The starting design is a 120-residue nanobody set against a mostly helical surface of its target, a protein from the Bacteroidota/Chlorobiota group annotated as a nuclear pore complex subunit (possibly one domain of it).

Target sequence: MSEPINLEKTKNSPEIILDKGASIFKIAGRSIVEDPKDFYTPIYNWIEDYIKAPLKATNFVFDLEYFNSSSARQIMEIIMLLEKIPATGNKVKVDWLYEEGDEMSKERGDEIKLVSKLDFEIKEYPAEDF

Starting nanobody: QVQLQESGGGLVQAGGSLRLSCAASGSISDFDSLDWDRQAPGKQRELVATIYRSGSTVYADSVKGRFTISRDNAKNTVYLQMNSLKPEDTAVYYCNAKEVRGILDIEDYWGQGTQVTVSS

Structure prediction before any mutation:
């Protein structure tokens, strides 16, 4: 089993936590990286290895503020990988979180949910005061 | 546009083996996943096996240890080796190839299916 991935977010790249032992699967922040395919390839490979022997229940969390079209392709590839988990006899759920007022993130989540075969829940959280 | 054609189905006794082939009219190296699905009469289509672009594989619990998916990129062909066949494996088997280009931009190709019948 692959070592956990724990990447801190930057202005242009998301936080990524992929940790089977801790049961944490999260991609959060902004994805406007220069080369999204290069950035996401290790993430994709980790998940491919994980689904060979996944946990009985996987809760995968997305909390994305912005992402470019190339990142959208990579995110959708991740969703398609997760869709293979139920065939292994294990459960998977996606929580798509968006901040109150973030209409674009909500719309992206709605689009993915519409085409996804996963148990997919879209959840709003409050905007912080400024 | 890619066309997929399955072959190798037929009637086989329980405990026997079959090898299914899925020939593509174009390159299969660019697909994100290549799947075998099956559908028994009166049941929903279900995933049997997946092989990803990376070569990683996933199997349904019901076939793990008995079936092996493989690919030959030079021949543009996907295979399903089915061993220790059981009557419950009786179904039409479909080849599926997907390329994800964006959230609403998924190329999704299906073959016509090949019948596998396992008699007891």

Numbering runs sequentially along each chain, with no antibody scheme. Every complex here is a model, and every binding outcome is a prediction drawn from such models.

In the nanobody's CDR1, Asp35 forms a salt bridge with target Lys84, while Asp32 lies near the like-charged target Glu77. CDR2 covers target Glu48, Ile51, Leu81 and Lys84, and the framework meets target Ala87 and Thr88. From CDR3, Val100, Ile103 and Leu104 rest on a stretch that includes target Phe67, Met76 and Ile112. This design is our first reference, the running best on which variants are built and judged.

What does S33N do in CDR1? Predicted binding is essentially unchanged. Serine and asparagine both only graze target Lys84, so the larger polar side chain finds little to do. The variant is set aside.

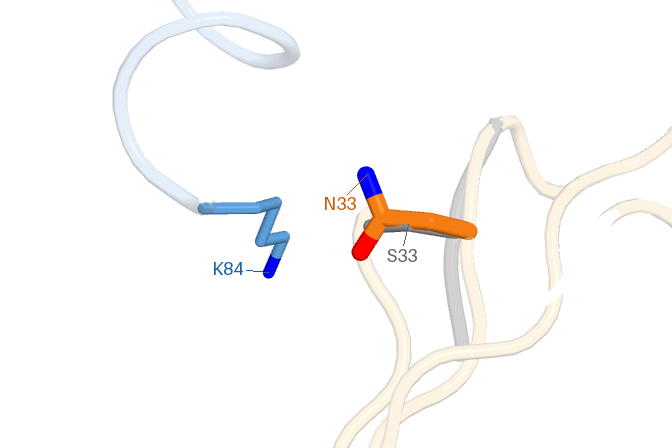
S33N beside target Lys84, with the old side chain gray, the new one orange and target residues blue. Throughout, dashed lines are the polar contacts of just the one model drawn; the text follows the consensus of the predictions, so the two can differ.

How does I103D fare in CDR3? Computed binding goes down sharply, and the model cannot place the variant with confidence. The isoleucine lies against target Phe67, Ala72, Glu111 and Ile112, a largely nonpolar patch that a short, charged aspartate probably covers poorly.

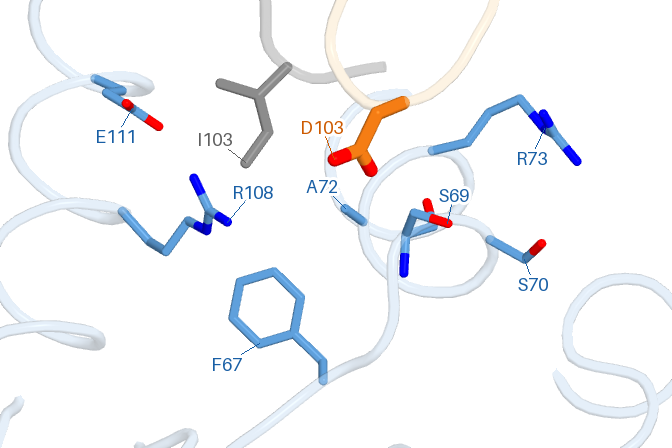
I103D laid onto the reference pose, with target Phe67, Ala72, Arg108 and Glu111.

What about S56F and Y59P in CDR2, together with I106T in CDR3? The trio is expected to reduce affinity greatly. Binder Ser56 rests on target Glu48, while binder Tyr59 and Ile106 make only glancing contacts. No reliable pose emerges. An added ring could crowd the interface and proline could distort the backbone, but we cannot separate the mutations.

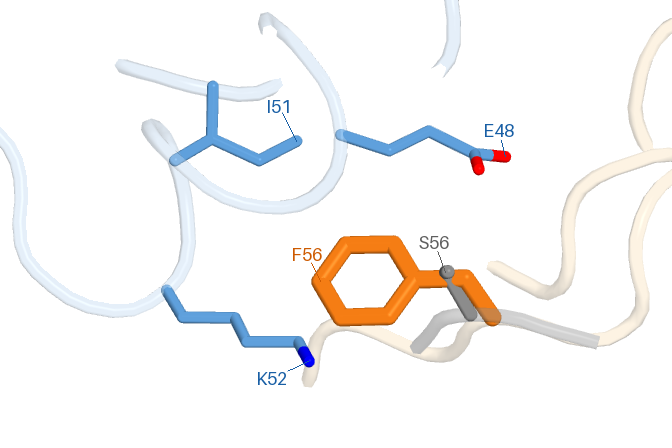
S56F near target Glu48, Ile51 and Lys52.

What happens with G102Q in CDR3? It is computed to be highly unfavorable, with no dependable pose. The glycine only brushes target Arg73 and Met76, so its contacts do not explain this. The loop may need glycine's backbone freedom or small size.

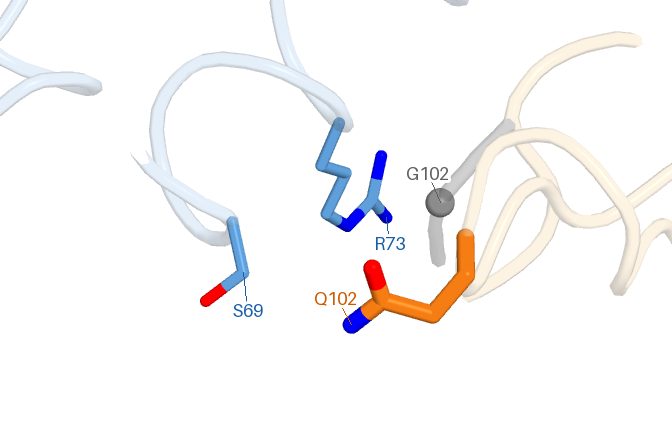
G102Q beside target Ser69 and Arg73.

And if T50I and Y52S in CDR2 are combined with L104V in CDR3? Predicted binding is greatly reduced, and the placement becomes uncertain. In the reference, binder Thr50 leans on target Lys84, Tyr52 on target Glu48, Leu81 and Lys84, and Leu104 on target Glu111. Shrinking two of these side chains may leave gaps, though no single mutation can be blamed.

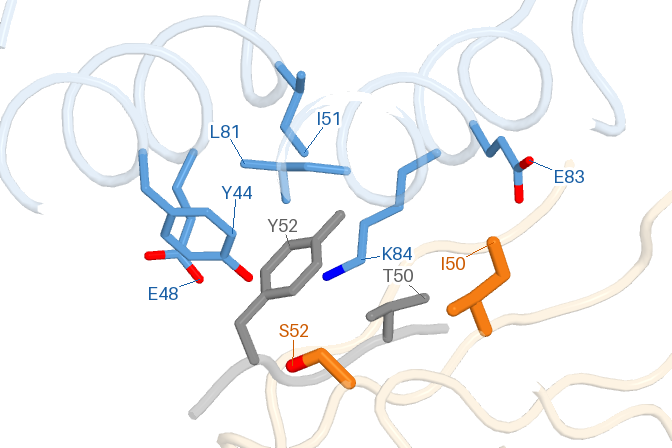
Y52S and T50I with target Glu48, Ile51, Leu81 and Lys84.

What comes of D32N in CDR1? Computed binding goes up. The aspartate holds a negative charge near target Glu77, whereas asparagine, similar in shape but neutral, hydrogen-bonds to that glutamate and nestles against it. Relief of repulsion is the likely reason. This variant becomes the reference.

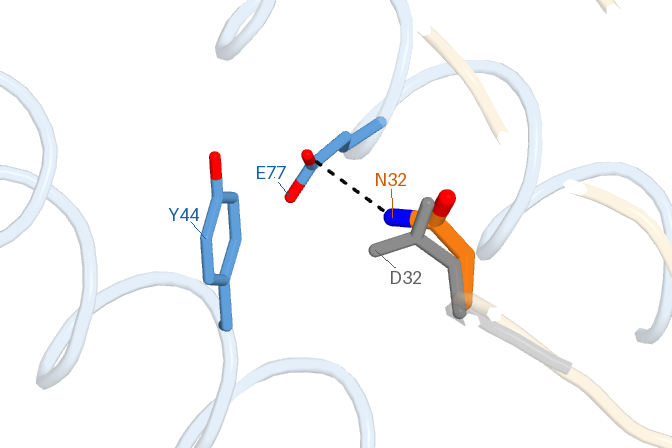
D32N with target Tyr44 and Glu77.

How does I103D behave on this new background? Predicted binding is reduced. This time there is a pose, in which the aspartate forms a salt bridge with target Arg108 but gives up the isoleucine's contacts with target Phe67, Ala72, Met76, Glu111 and Ile112. The ion pair apparently does not repay that loss, even with extra packing from binder Val100 and Leu104. Isoleucine stays.

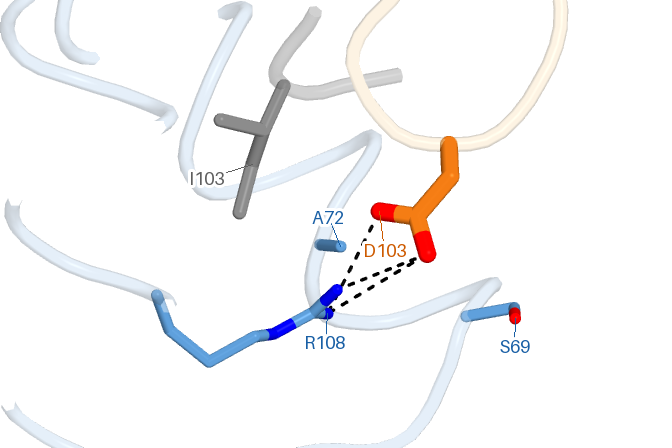
I103D with target Ser69, Ala72 and Arg108, the earlier binder laid onto the new pose.

What does D35W bring to CDR1? Computed binding falls steeply, and no pose can be trusted. Tryptophan cannot keep the aspartate's salt bridge to target Lys84, and it needs much more room. Either could be responsible.

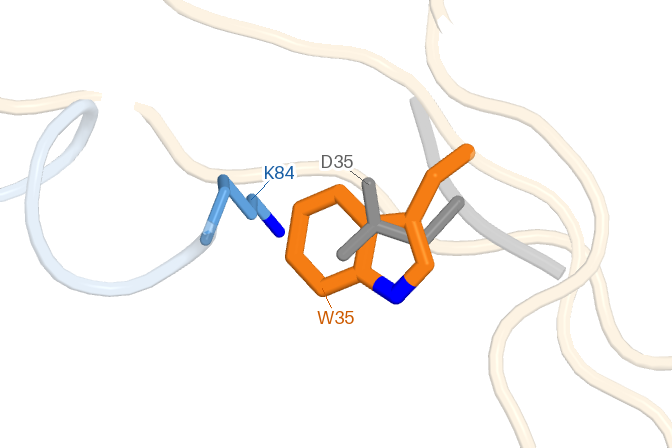
D35W beside target Lys84.

What is the effect of T57D in CDR2? Expected affinity holds about steady. Both side chains hardly reach target Lys52, and the new charge forms no salt bridge with it. The position seems peripheral, and the reference stands.

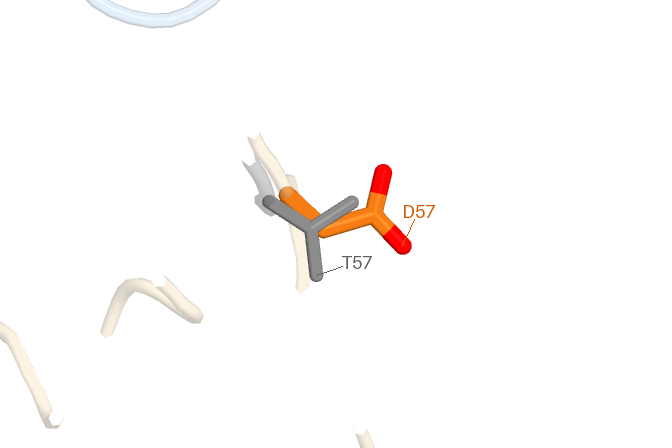
T57D, with no target residue close enough to be drawn.

How do N32H, S56Q and V100W, one in each CDR, work together? They are computed to be strongly unfavorable. In the reference, binder Asn32 bonds to target Glu77 and Ser56 touches target Glu48, while binder Val100 sits on target Met76 and Glu77 with a backbone hydrogen bond to target Arg73. All three replacements are larger and no convincing pose is found, so crowding is plausible, though we cannot say where.

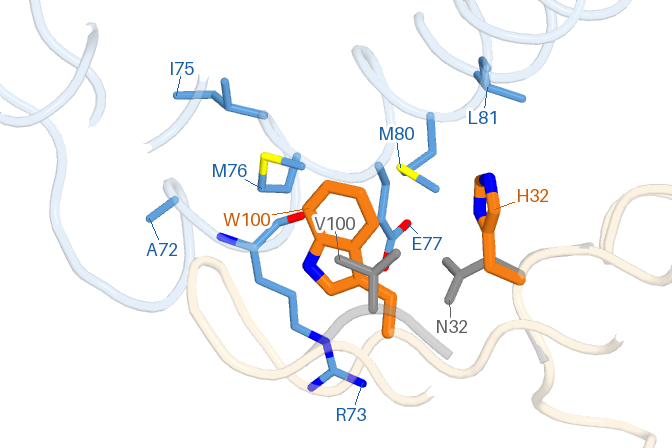
V100W and N32H laid onto the reference pose, with target Arg73, Met76, Glu77 and Met80.

What about V100E alone? It is expected to reduce affinity severely, leaving the pose unresolved. Glutamate would replace a compact nonpolar contact on target Met76 and bring a negative charge up to target Glu77. Both variants that replace this valine fare badly in the predictions, suggesting a snug site.

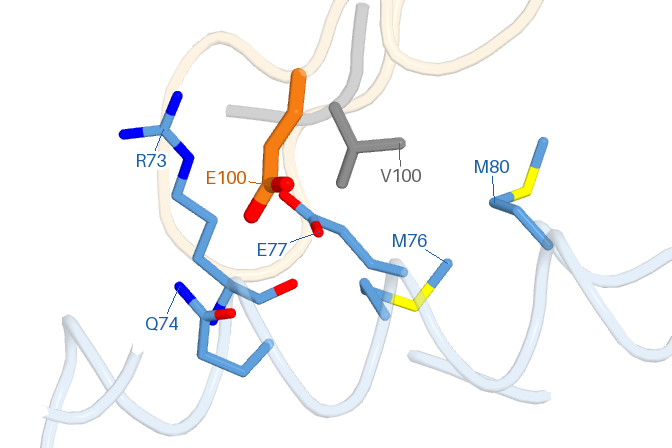
V100E laid onto the reference pose, with target Arg73, Met76, Glu77 and Met80.

Where does L104M in CDR3 take us? Predicted binding stays much the same. Methionine keeps the leucine's contact with target Glu111 and also reaches target Val115, but an added contact need not mean a computed gain. Leucine remains.

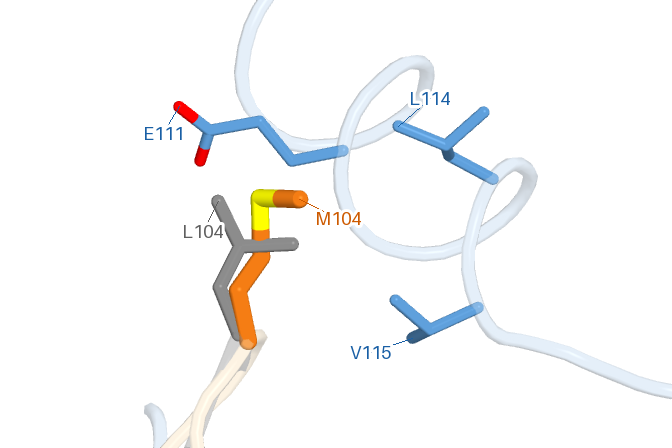
L104M with target Glu111, Leu114 and Val115.

What follows from Y52L in CDR2? Predicted binding is greatly improved. Leucine keeps the tyrosine's contacts with target Glu48 and Leu81 but no longer touches target Lys84. That lysine now hydrogen-bonds to binder Ser33 and packs against binder Leu47, while binder Ser56 gains a hydrogen bond to target Lys52. A smaller side chain that is still hydrophobic may let its neighbors settle closer. The reference now carries D32N and Y52L.

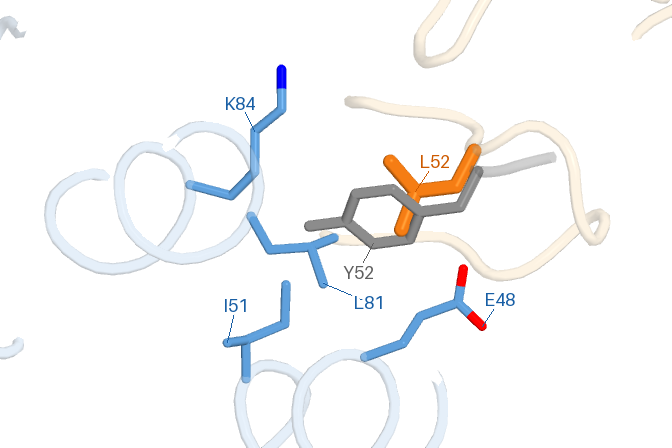
Y52L among target Glu48, Ile51, Leu81 and Lys84.

What does L104Y do in CDR3? Computed binding barely moves. Tyrosine adds a hydrogen bond to target Glu111 while keeping the packing there, but binder Ile103 loses touch with target Phe67. The two may offset each other, or this position may simply be tolerant, as methionine also suggests. The mutation is not kept.

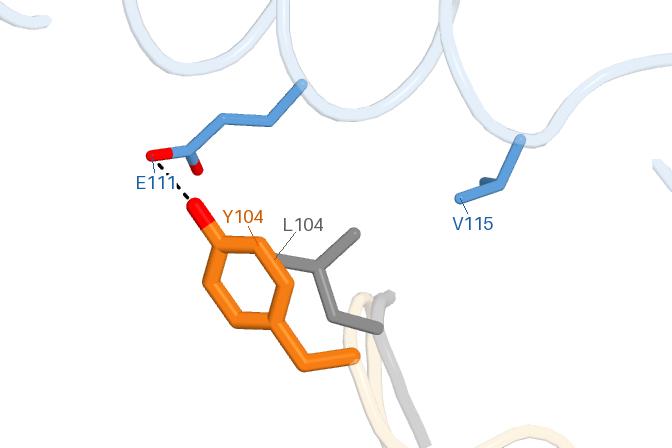
L104Y with target Glu111 and Val115.

Suppose K98R, E99Q and I103D enter CDR3 together: what then? Predicted binding is about unchanged. Arginine keeps the lysine's contact with target Met80 and adds a salt bridge to target Glu83 and a hydrogen bond to the backbone of target Val115. The glutamine only skims target Met80. Asp103 trades the nonpolar patch for a hydrogen bond to target Ser69 and a salt bridge to target Arg108. Since I103D alone lowers computed binding on earlier backgrounds, its companions may be compensating, although this background differs too. The reference stays.

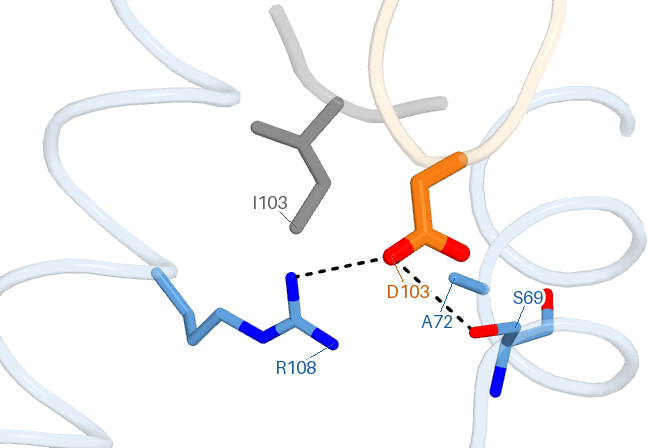
I103D with target Ser69, Ala72 and Arg108, the earlier binder laid onto the new pose.

How does S54T play out in CDR2? There is no appreciable change in expected affinity. Threonine preserves the serine's hydrogen bond to target Glu48, and its methyl group adds some packing there. Either hydroxyl seems to serve, so serine stays.

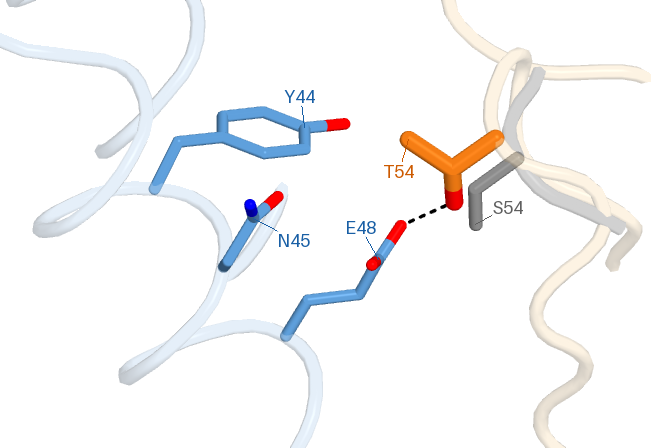
S54T with target Tyr44, Asn45 and Glu48.

What if N32F in CDR1 joins K98R and E99Q in CDR3? The combination is expected to enhance affinity. Phenylalanine gives up the asparagine's hydrogen bond to target Glu77 but spreads across target Tyr44, Glu77, Met80 and Leu81, a surface that plausibly suits an aromatic ring. Binder Arg98 again pairs with target Glu83, despite staying near the like-charged target Lys117. Binder Gln99 makes no lasting contact, and binder Ile106 now rests on target Met80. No mutation is isolated, so the credit goes to the set, and all three are kept.

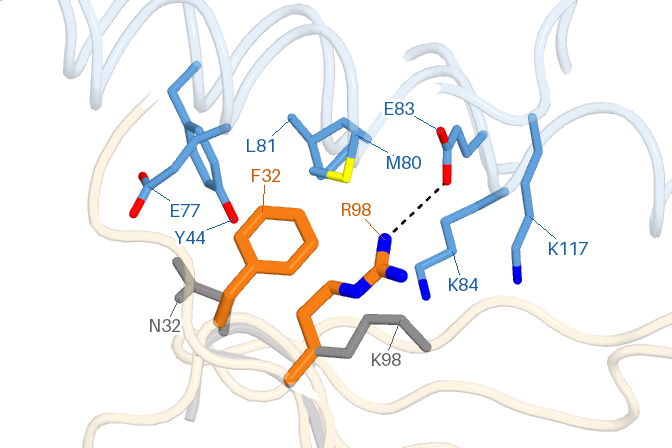
N32F and K98R with target Tyr44, Glu77, Met80, Leu81, Glu83 and Lys117.

This variant is the best overall. It differs from the start by D32F, Y52L, K98R and E99Q, its modeled interface is confident, and its predicted binding is greatly improved.

Final nanobody: QVQLQESGGGLVQAGGSLRLSCAASGSISDFFSLDWDRQAPGKQRELVATILRSGSTVYADSVKGRFTISRDNAKNTVYLQMNSLKPEDTAVYYCNARQVRGILDIEDYWGQGTQVTVSS

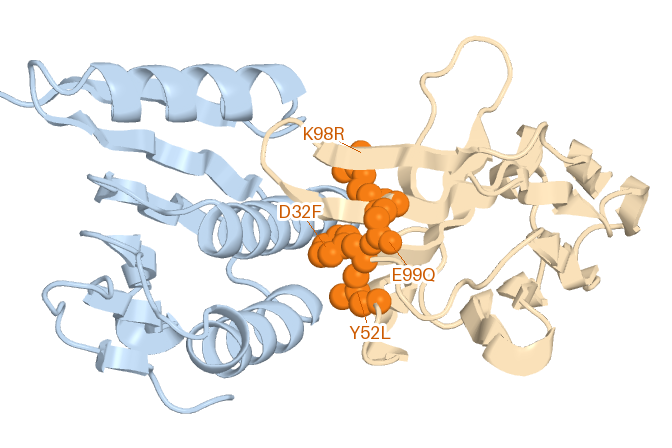
The final complex, target pale blue and binder pale orange, with side chains that differ from the start as orange spheres.

What does this target want from a binder? The predictions favor nonpolar coverage of its helical face: leucine at binder position 52 against target Leu81, compact valine at 100 on target Met76, and isoleucine at 103 over target Phe67, Ala72 and Ile112. At binder position 32 they favor a neutral residue, with phenylalanine in the best combination. Around these sit the polar contacts: binder Asp35 with target Lys84, a hydroxyl at binder position 54 with target Glu48, binder Ser56 with target Lys52 and, in the final model, binder Arg53 and Arg98 with target Glu77 and Glu83. Binder positions 33, 57 and 104 tolerate the mutations tried without a computed gain.

The predictions argue against negative charge at binder positions 32 and 100, both near target Glu77, and against trading binder Ile103 for a salt bridge alone. They also favor leaving binder Gly102 small and keeping the charge of binder Asp35 over the bulk of tryptophan.